User: The target is the rRNA-processing protein FCF1 from Candidatus Mancarchaeum acidiphilum: MLMEVIIDTSSLVFSARNKCDIISRINSEIPNAEICVSKGVIRELEGISKGNGGNSIAARTAIEILKNKKVKVYNNNEYVDQWIYNHALENKTQGIGQVIVTNDTEIYNRIKSEKITVKKSTIKCFLK

The starting design is a 63-residue minibinder: MEEMIIALRRLYAESDDLDEVERTLMRYVSEVMKMPGKSDAEETAFLASMMEVADLIEERRAQ

Predicted structure:
Amino acid sequence: MLMEVIIDTSSLVFSARNKCDIISRINSEIPNAEICVSKGVIRELEGISKGNGGNSIAARTAIEILKNKKVKVYNNNEYVDQWIYNHALENKTQGIGQVIVTNDTEIYNRIKSEKITVKKSTIKCFLK
Amino acid sequence: MEEMIIALRRLYAESDDLDEVERTLMRYVSEVMKMPGKSDAEETAFLASMMEVADLIEERRAQ
């Protein structure tokens, strides 16, 4: 059975900074994962990639990973956090198996409060 | 991929142009991500080596 795994910008940047391919990690830890992003995640990564500082290279690496891995992109104009919350609630209502992966504490806590499975990438490249 | 890692580390050590090092780093990432048949372990080790050089670039730019 497919498990929809929804990732955000924070998890992509954090994992790249910690020398991980988060797509490979998800596929190893979550059976039958279908990895999904909002189009807004790509826009956020593109913004970070054009800046200066420590996250610029991480963001560009994340973009290359997304381009070359099987990832479903949801086209929408919502803010990423609002889209994730709305999409996760809809999946829950429809009984669709899902895991949300985020390193943003606010998103993590909101999703957890709805009793939806949520994980974050650690510095040792596990999901917990 | 090992030859790319060695070449990049040598370029970092020899070049005063950190933008050149960064461009080369990103070119190697792009080339490797496009390669067919690489294992997840090979890809992870390669990306770890690239991000080690990225950390060095960032540190040197902060000086």

Where does it sit?

Expert: Its second and third helices lie against a mostly helical site, where the target's Ile57, Ala58 and Ile65 offer nonpolar surface amid the charged Arg17, Lys19, Asp21, Arg60, Glu64 and Lys69. All structures and binding outcomes here are computed, not measured. Each mutant is compared with the template, the best design so far.

User: Sort the binder substitution Arg61→Tyr into a bin: stronger binder, weaker binder or no change.

Expert: Weaker binder, as predicted. Arg61, on helix 3, has no lasting contact with the target, yet the mutant cannot be placed reliably. The contacts don't explain this.

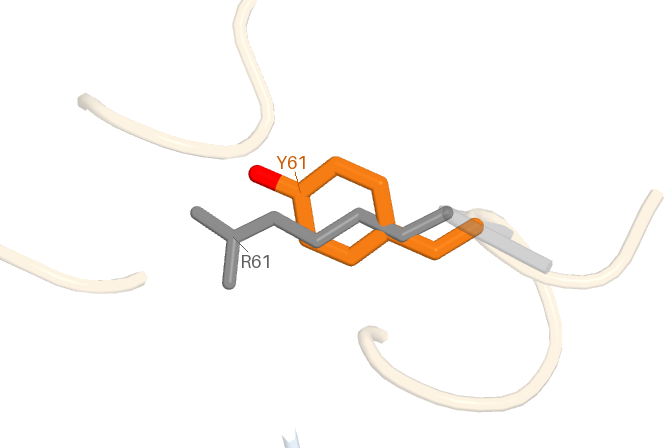
Arg61→Tyr, with the old side chain gray and the new one orange; target residues, blue in these close-ups, are too distant to appear. Throughout, dashed lines are the polar contacts of just the one model drawn; the text follows the consensus of the predictions, so the two can differ.

User: Where does Ala54→Tyr land relative to the template?

Expert: Far below it in predicted binding. Ala54 on helix 3 rests against the target's Ile57, and with tyrosine the binding mode becomes uncertain. A methyl group lets a helix approach closely, and a ring probably cannot fit the same gap.

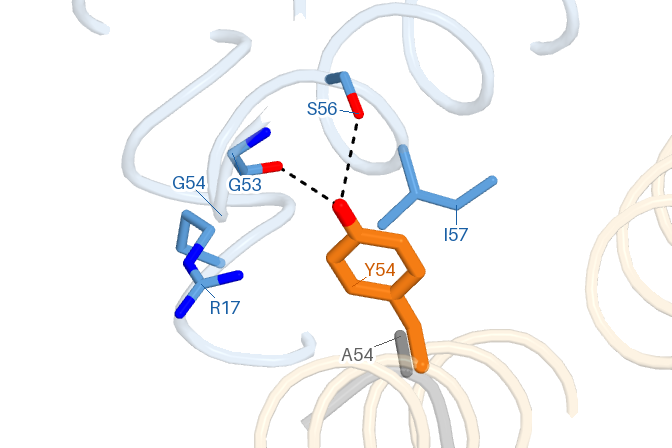
Ala54→Tyr beside the target's Arg17, Gly53, Gly54 and Ile57.

User: What's your best estimate: does Ser30→Arg strengthen, weaken or preserve binding?

Expert: It roughly preserves it, by this estimate. Ser30 on helix 2 hydrogen-bonds to the target's Glu64, whereas arginine lies against that glutamate. One contact seems to offset the other, and the template keeps serine.

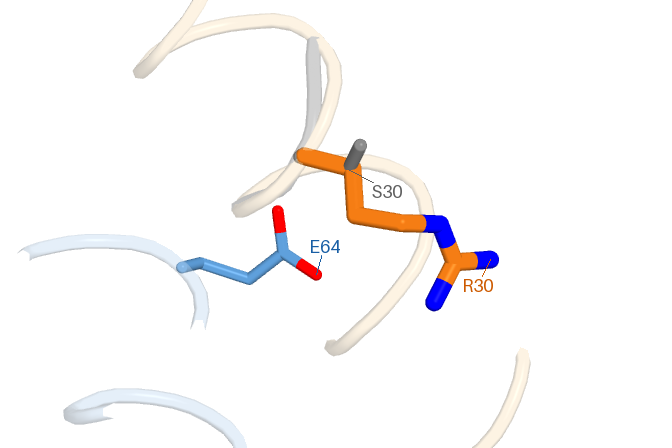
Ser30→Arg with the target's Glu64.

User: Is Thr44→Asp stronger, weaker or unchanged?

Expert: Weaker, the prediction says. Thr44 on helix 3 only grazes the target's Lys19 and Asp21, and the mutant has no dependable placement. Repulsion between the new carboxylate and Asp21 is a plausible cause.

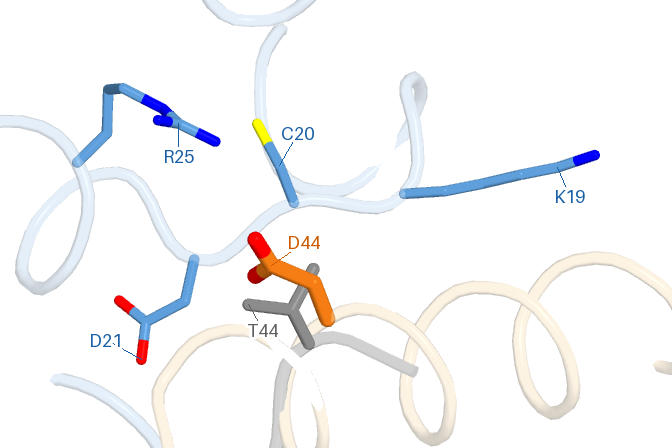
Thr44→Asp near the target's Lys19, Asp21 and Arg25.

User: Where does Tyr12→Phe fall?

Expert: On par with the template in predicted binding, so it isn't adopted. This helix 1 position makes no persistent target contact with or without the hydroxyl.

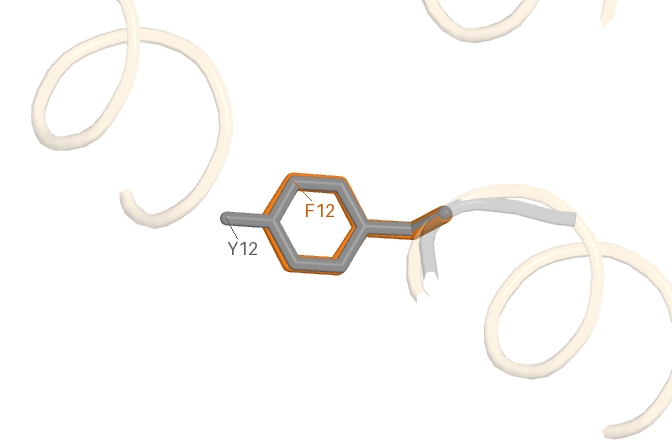
Tyr12→Phe, with no target residue near enough to draw.

User: What do you estimate for Leu25→Ile, Thr44→Ser and Arg61→Tyr together?

Expert: They weaken binding, by this estimate. In the template, Leu25 on helix 2 brushes the target's Ile57, Thr44 skims its Lys19 and Asp21, and Arg61 has no regular partner. The mutant's position is unresolved. Tyr61 is also unfavorable alone, but the blame here can't be apportioned.

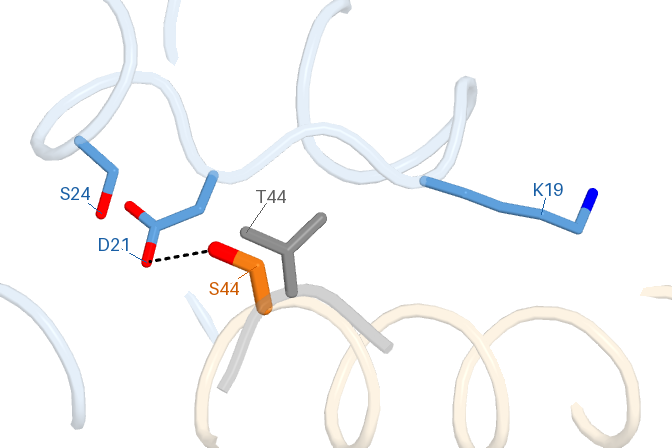
Thr44→Ser near the target's Lys19, Asp21 and Ser24.

User: Which bin takes Met33→Leu, Thr44→Ser and Arg61→Tyr?

Expert: Stronger binder in the prediction, and all three enter the template. Leu33 on helix 2 nestles against the target's Glu64, Ile65 and Asn68, as methionine does. Ser44 now sits against the target's Asp21 and hydrogen-bonds to it, a natural role for a small hydroxyl. Tyr61 has no stable contact. Meanwhile, the binder's Leu47 leaves Asp21, and its Ala48 and Met51 draw back from the target's Lys19, suggesting that helix 3 resettles. This mutant alone can't assign the credit.

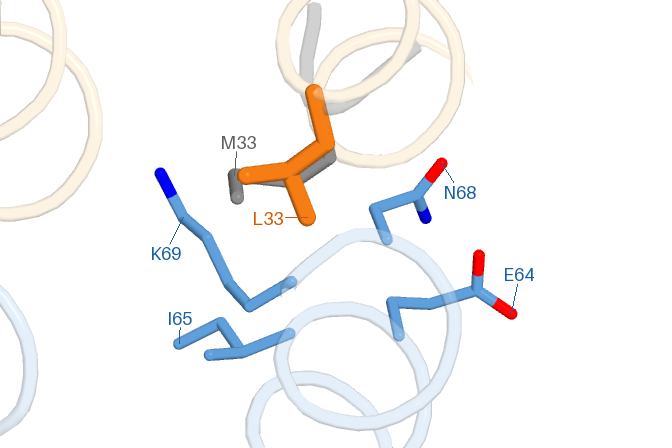
Met33→Leu among the target's Glu64, Ile65, Asn68 and Lys69.

User: Where does Glu58→Tyr land against that template?

Expert: Far below it, as modelled. Glu58 on helix 3 forms a salt bridge with the target's Arg17, and both touches the target's Gly54 and hydrogen-bonds to its backbone. The mutant finds no convincing placement, probably because a bulky neutral ring can't do the carboxylate's double job.

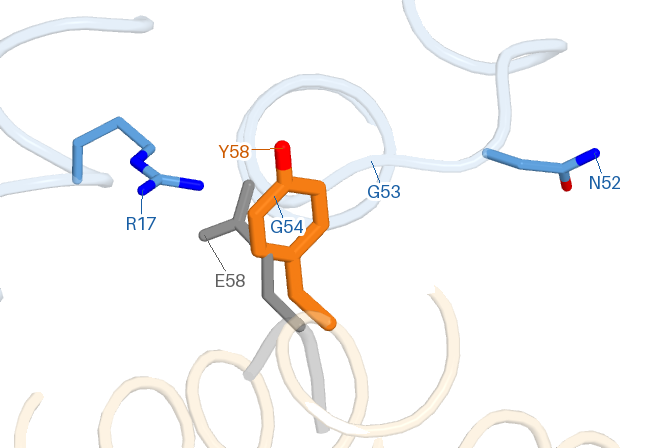
Glu58→Tyr with the target's Arg17, Asn52, Gly53 and Gly54.

User: Does Glu22→Lys strengthen, weaken or preserve binding?

Expert: It weakens it greatly, by this estimate. Glu22 on helix 2 leans on the target's Ile57 and forms a salt bridge with its Arg60. With lysine, no trustworthy arrangement emerges; the charge reversal presumably turns attraction into repulsion.

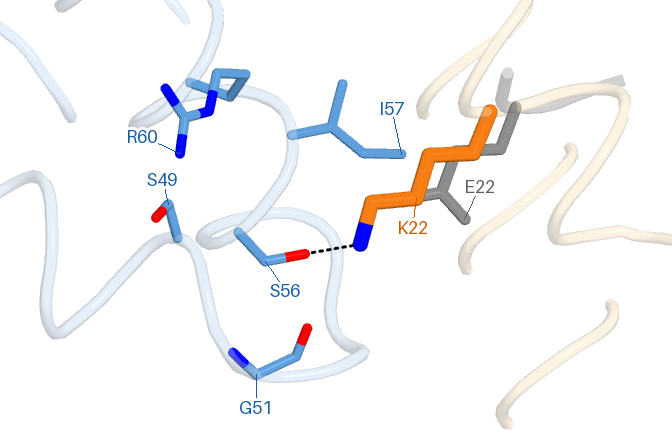
Glu22→Lys near the target's Ser56, Ile57 and Arg60.

User: How would you sort the reversion Leu33→Met?

Expert: As a much weaker predicted binder. Methionine keeps the target's Ile65 and Asn68 but loses its Glu64. The binder's Ser44 also loses its hydrogen bond to the target's Asp21, while Leu47 returns to Asp21 and Met51 meets the target's Lys19 and Ile57. This isolates leucine as important alongside Ser44 and Tyr61. Its branched, less flexible side chain may seat the whole binder better.

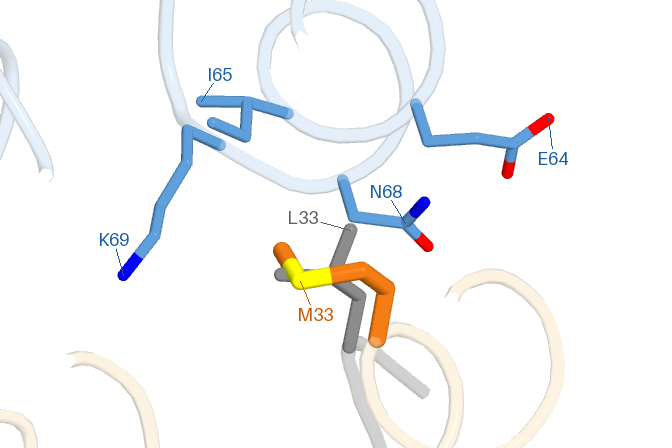
Leu33→Met among the target's Glu64, Ile65, Asn68 and Lys69.

User: Where does Ala48→Pro end up?

Expert: Far below the template in the prediction. Ala48 makes only glancing contact with the target's Lys19, yet the mutant has no reliable binding mode. Proline lacks the backbone NH that a helix needs, so it likely distorts helix 3 midway along the interface.

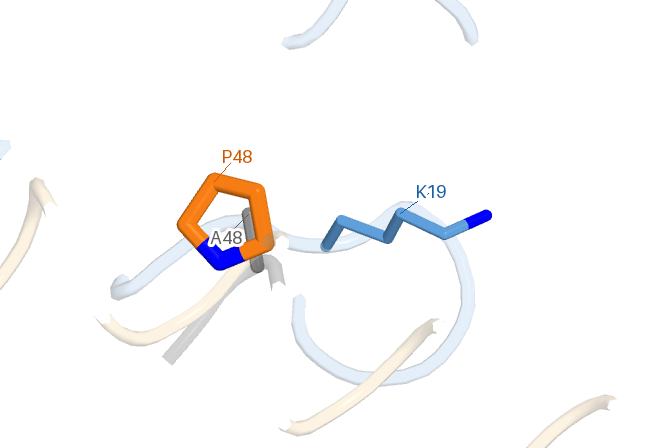
Ala48→Pro beside the target's Lys19.

User: What's your estimate for Leu25→Phe, Leu33→Ile and Ser44→Gly?

Expert: They sharply weaken predicted binding, leaving the placement uncertain. Phenylalanine adds bulk by the target's Ile57, isoleucine moves the branch point facing its Glu64, Ile65 and Asn68, and glycine removes the hydroxyl that bonds to its Asp21. Any of these could contribute.

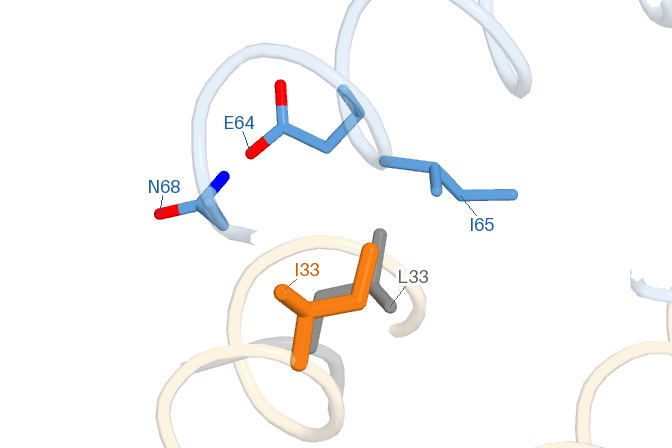
Leu33→Ile against the target's Glu64, Ile65 and Asn68.

User: Stronger, weaker or no change for Met51→Glu?

Expert: Much weaker, as computed. Met51 on helix 3 covers the target's Ala16 and Ala58, and the glutamate mutant can't be positioned with confidence. Burying a charge against those methyl groups is probably costly, even with the target's Arg17 and Lys19 nearby.

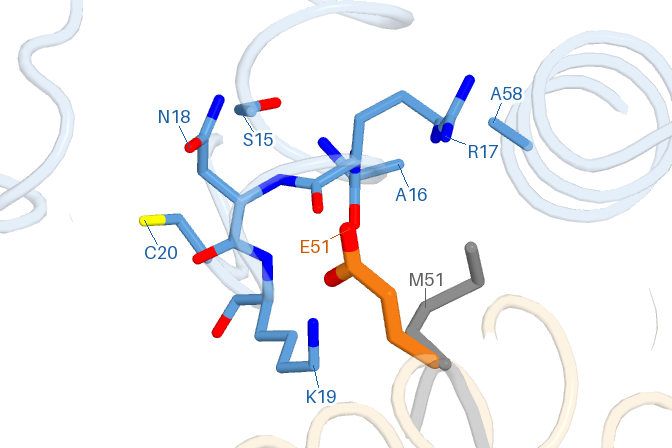
Met51→Glu laid onto the template's pose, near the target's Ala16, Arg17, Lys19 and Ala58.

User: Where does the combination of Glu22→Tyr, Asp40→Leu and Leu47→Phe land?

Expert: Far below the template in predicted binding, with no settled placement. Tyr22 gives up the charge that pairs with the target's Arg60. On helix 3, Leu40 replaces an acid that hardly reaches the target's Ser24, and Phe47 enlarges a side chain already resting on its Ile65. The lost salt bridge is a likely factor, but it isn't isolated.

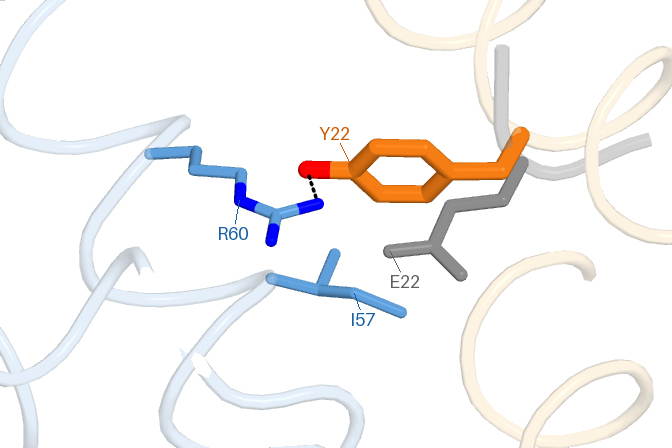
Glu22→Tyr beside the target's Ile57 and Arg60.

User: Do Glu22→Val, Leu33→Ala and Glu43→Arg strengthen, weaken or preserve binding?

Expert: They weaken it severely, by this estimate, and no clear binding mode remains. Valine can't pair with the target's Arg60, and alanine strips away most of the side chain filling the patch by its Ile65. Glu43 on helix 3 sits near the like-charged target Asp21 but forms a salt bridge with the target's Lys69, so arginine could relieve one repulsion while creating another. The effects can't be separated.

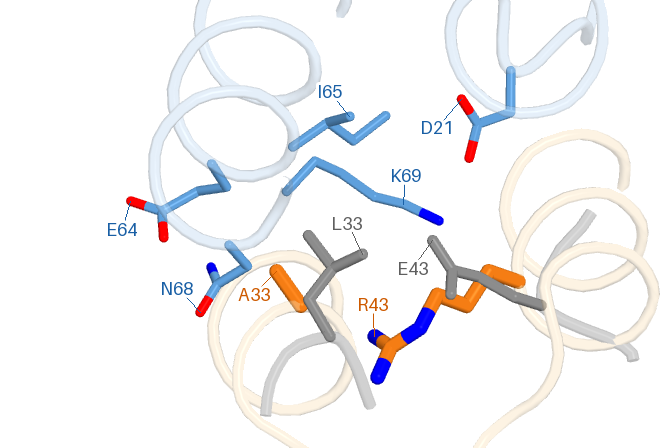
Leu33→Ala and Glu43→Arg near the target's Asp21, Glu64, Ile65, Asn68 and Lys69.

User: Which bin for Glu22→Trp, Asp40→His and Asp55→Glu?

Expert: Much weaker predicted binder, with its position in doubt. Tryptophan removes the acid facing the target's Arg60, and histidine alters a marginal contact with its Ser24. Asp55 on helix 3 forms a salt bridge with the target's Lys19; glutamate keeps the charge but lengthens the reach. No single culprit is established, though every mutant lacking Glu22 fares badly.

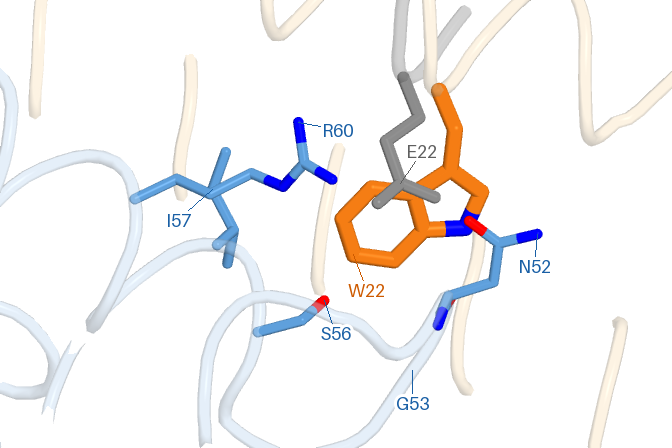
Glu22→Trp near the target's Gly53, Ile57 and Arg60.

User: Where does Leu25→Ile land by itself?

Expert: Above the template in predicted binding, and it is carried forward. Leucine only brushes the target's Ile57, whereas isoleucine settles against it, perhaps because branching nearer the backbone puts nonpolar bulk in a better place. The binder's Ala48 regains the target's Lys19, while Ser30 loses its hydrogen bond to the target's Glu64. The earlier, weaker mutant with this substitution has Met33 instead of Leu33, so the background appears to matter.

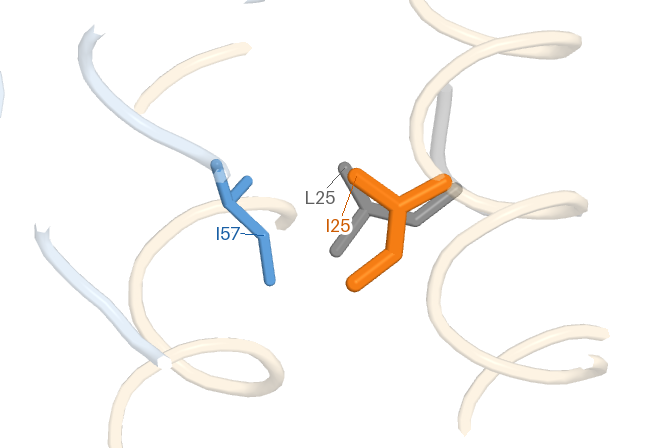
Leu25→Ile against the target's Ile57.

User: What's your estimate for Tyr12→Phe on this template?

Expert: It strengthens binding, by this estimate, and is kept. Neither ring has a lasting target contact, so the contacts don't explain the gain. An effect within the binder's own fold is possible, but unproven.

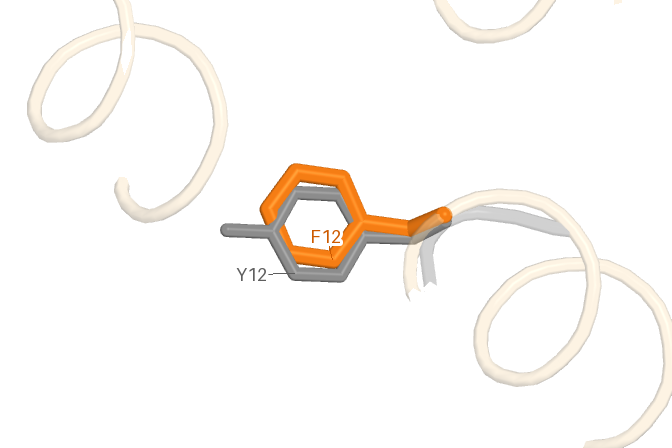
Tyr12→Phe, with no target residue within drawing range.

User: And how does Ser30→Arg sort on this template?

Expert: Stronger binder, as predicted, and it joins the template. Ser30 now scarcely reaches the target's Glu64, while the longer, oppositely charged arginine lies along it. The backbone of the binder's Leu33 gains a hydrogen bond to the target's Asn68, and the binder's Glu52 loses contact with the target's Lys19. Unlike in the starting design, serine has no hydrogen bond to surrender, which may be why the exchange now pays.

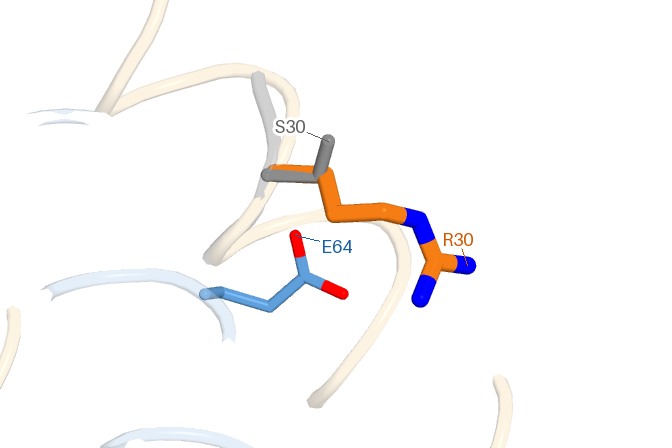
Ser30→Arg alongside the target's Glu64.

User: Which design comes out best overall?

Expert: That last mutant: MEEMIIALRRLFAESDDLDEVERTIMRYVREVLKMPGKSDAEESAFLASMMEVADLIEERYAQ

It carries Tyr12→Phe, Leu25→Ile, Ser30→Arg, Met33→Leu, Thr44→Ser and Arg61→Tyr. Its predicted binding is far better than the starting design's, and its interface is modelled with confidence. Here Tyr61 rests against the target's Asn52 and Gly53, though its own benefit is never isolated.

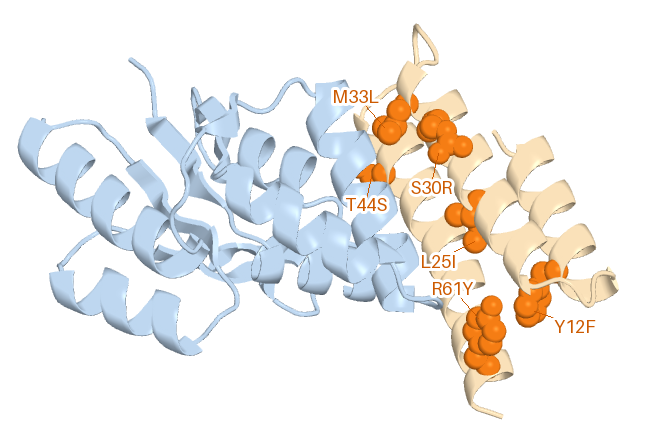
The final complex, with the target pale blue, the binder pale orange and side chains that differ from the start as orange spheres.

User: So what does this target want from a binder?

Expert: The predictions favor a closely fitted nonpolar center with acids around it. Binder Glu22 pairs with target Arg60, and binder Glu58 with target Arg17 and the backbone of target Gly54; replacing either alone is very costly. Binder Asp55 pairs with target Arg17 and Lys19, and binder Glu43 with target Lys69, though those two acids are only changed in combinations.

For packing, they favor binder Leu33 against target Glu64, Ile65 and Asn68, binder Ile25 and a small Ala54 against target Ile57, and binder Met51 over target Ala58. Arginine at binder position 30 suits target Glu64, and Ser44 offers a hydroxyl to target Asp21. The gains from Arg30 and from Phe12, away from the interface, appear only on the later templates.

On the binder, the predictions argue against a positive charge at 22, aromatic bulk at 54 or 58, an acid at 44 or 51, a return to methionine at 33, and proline in the middle of helix 3.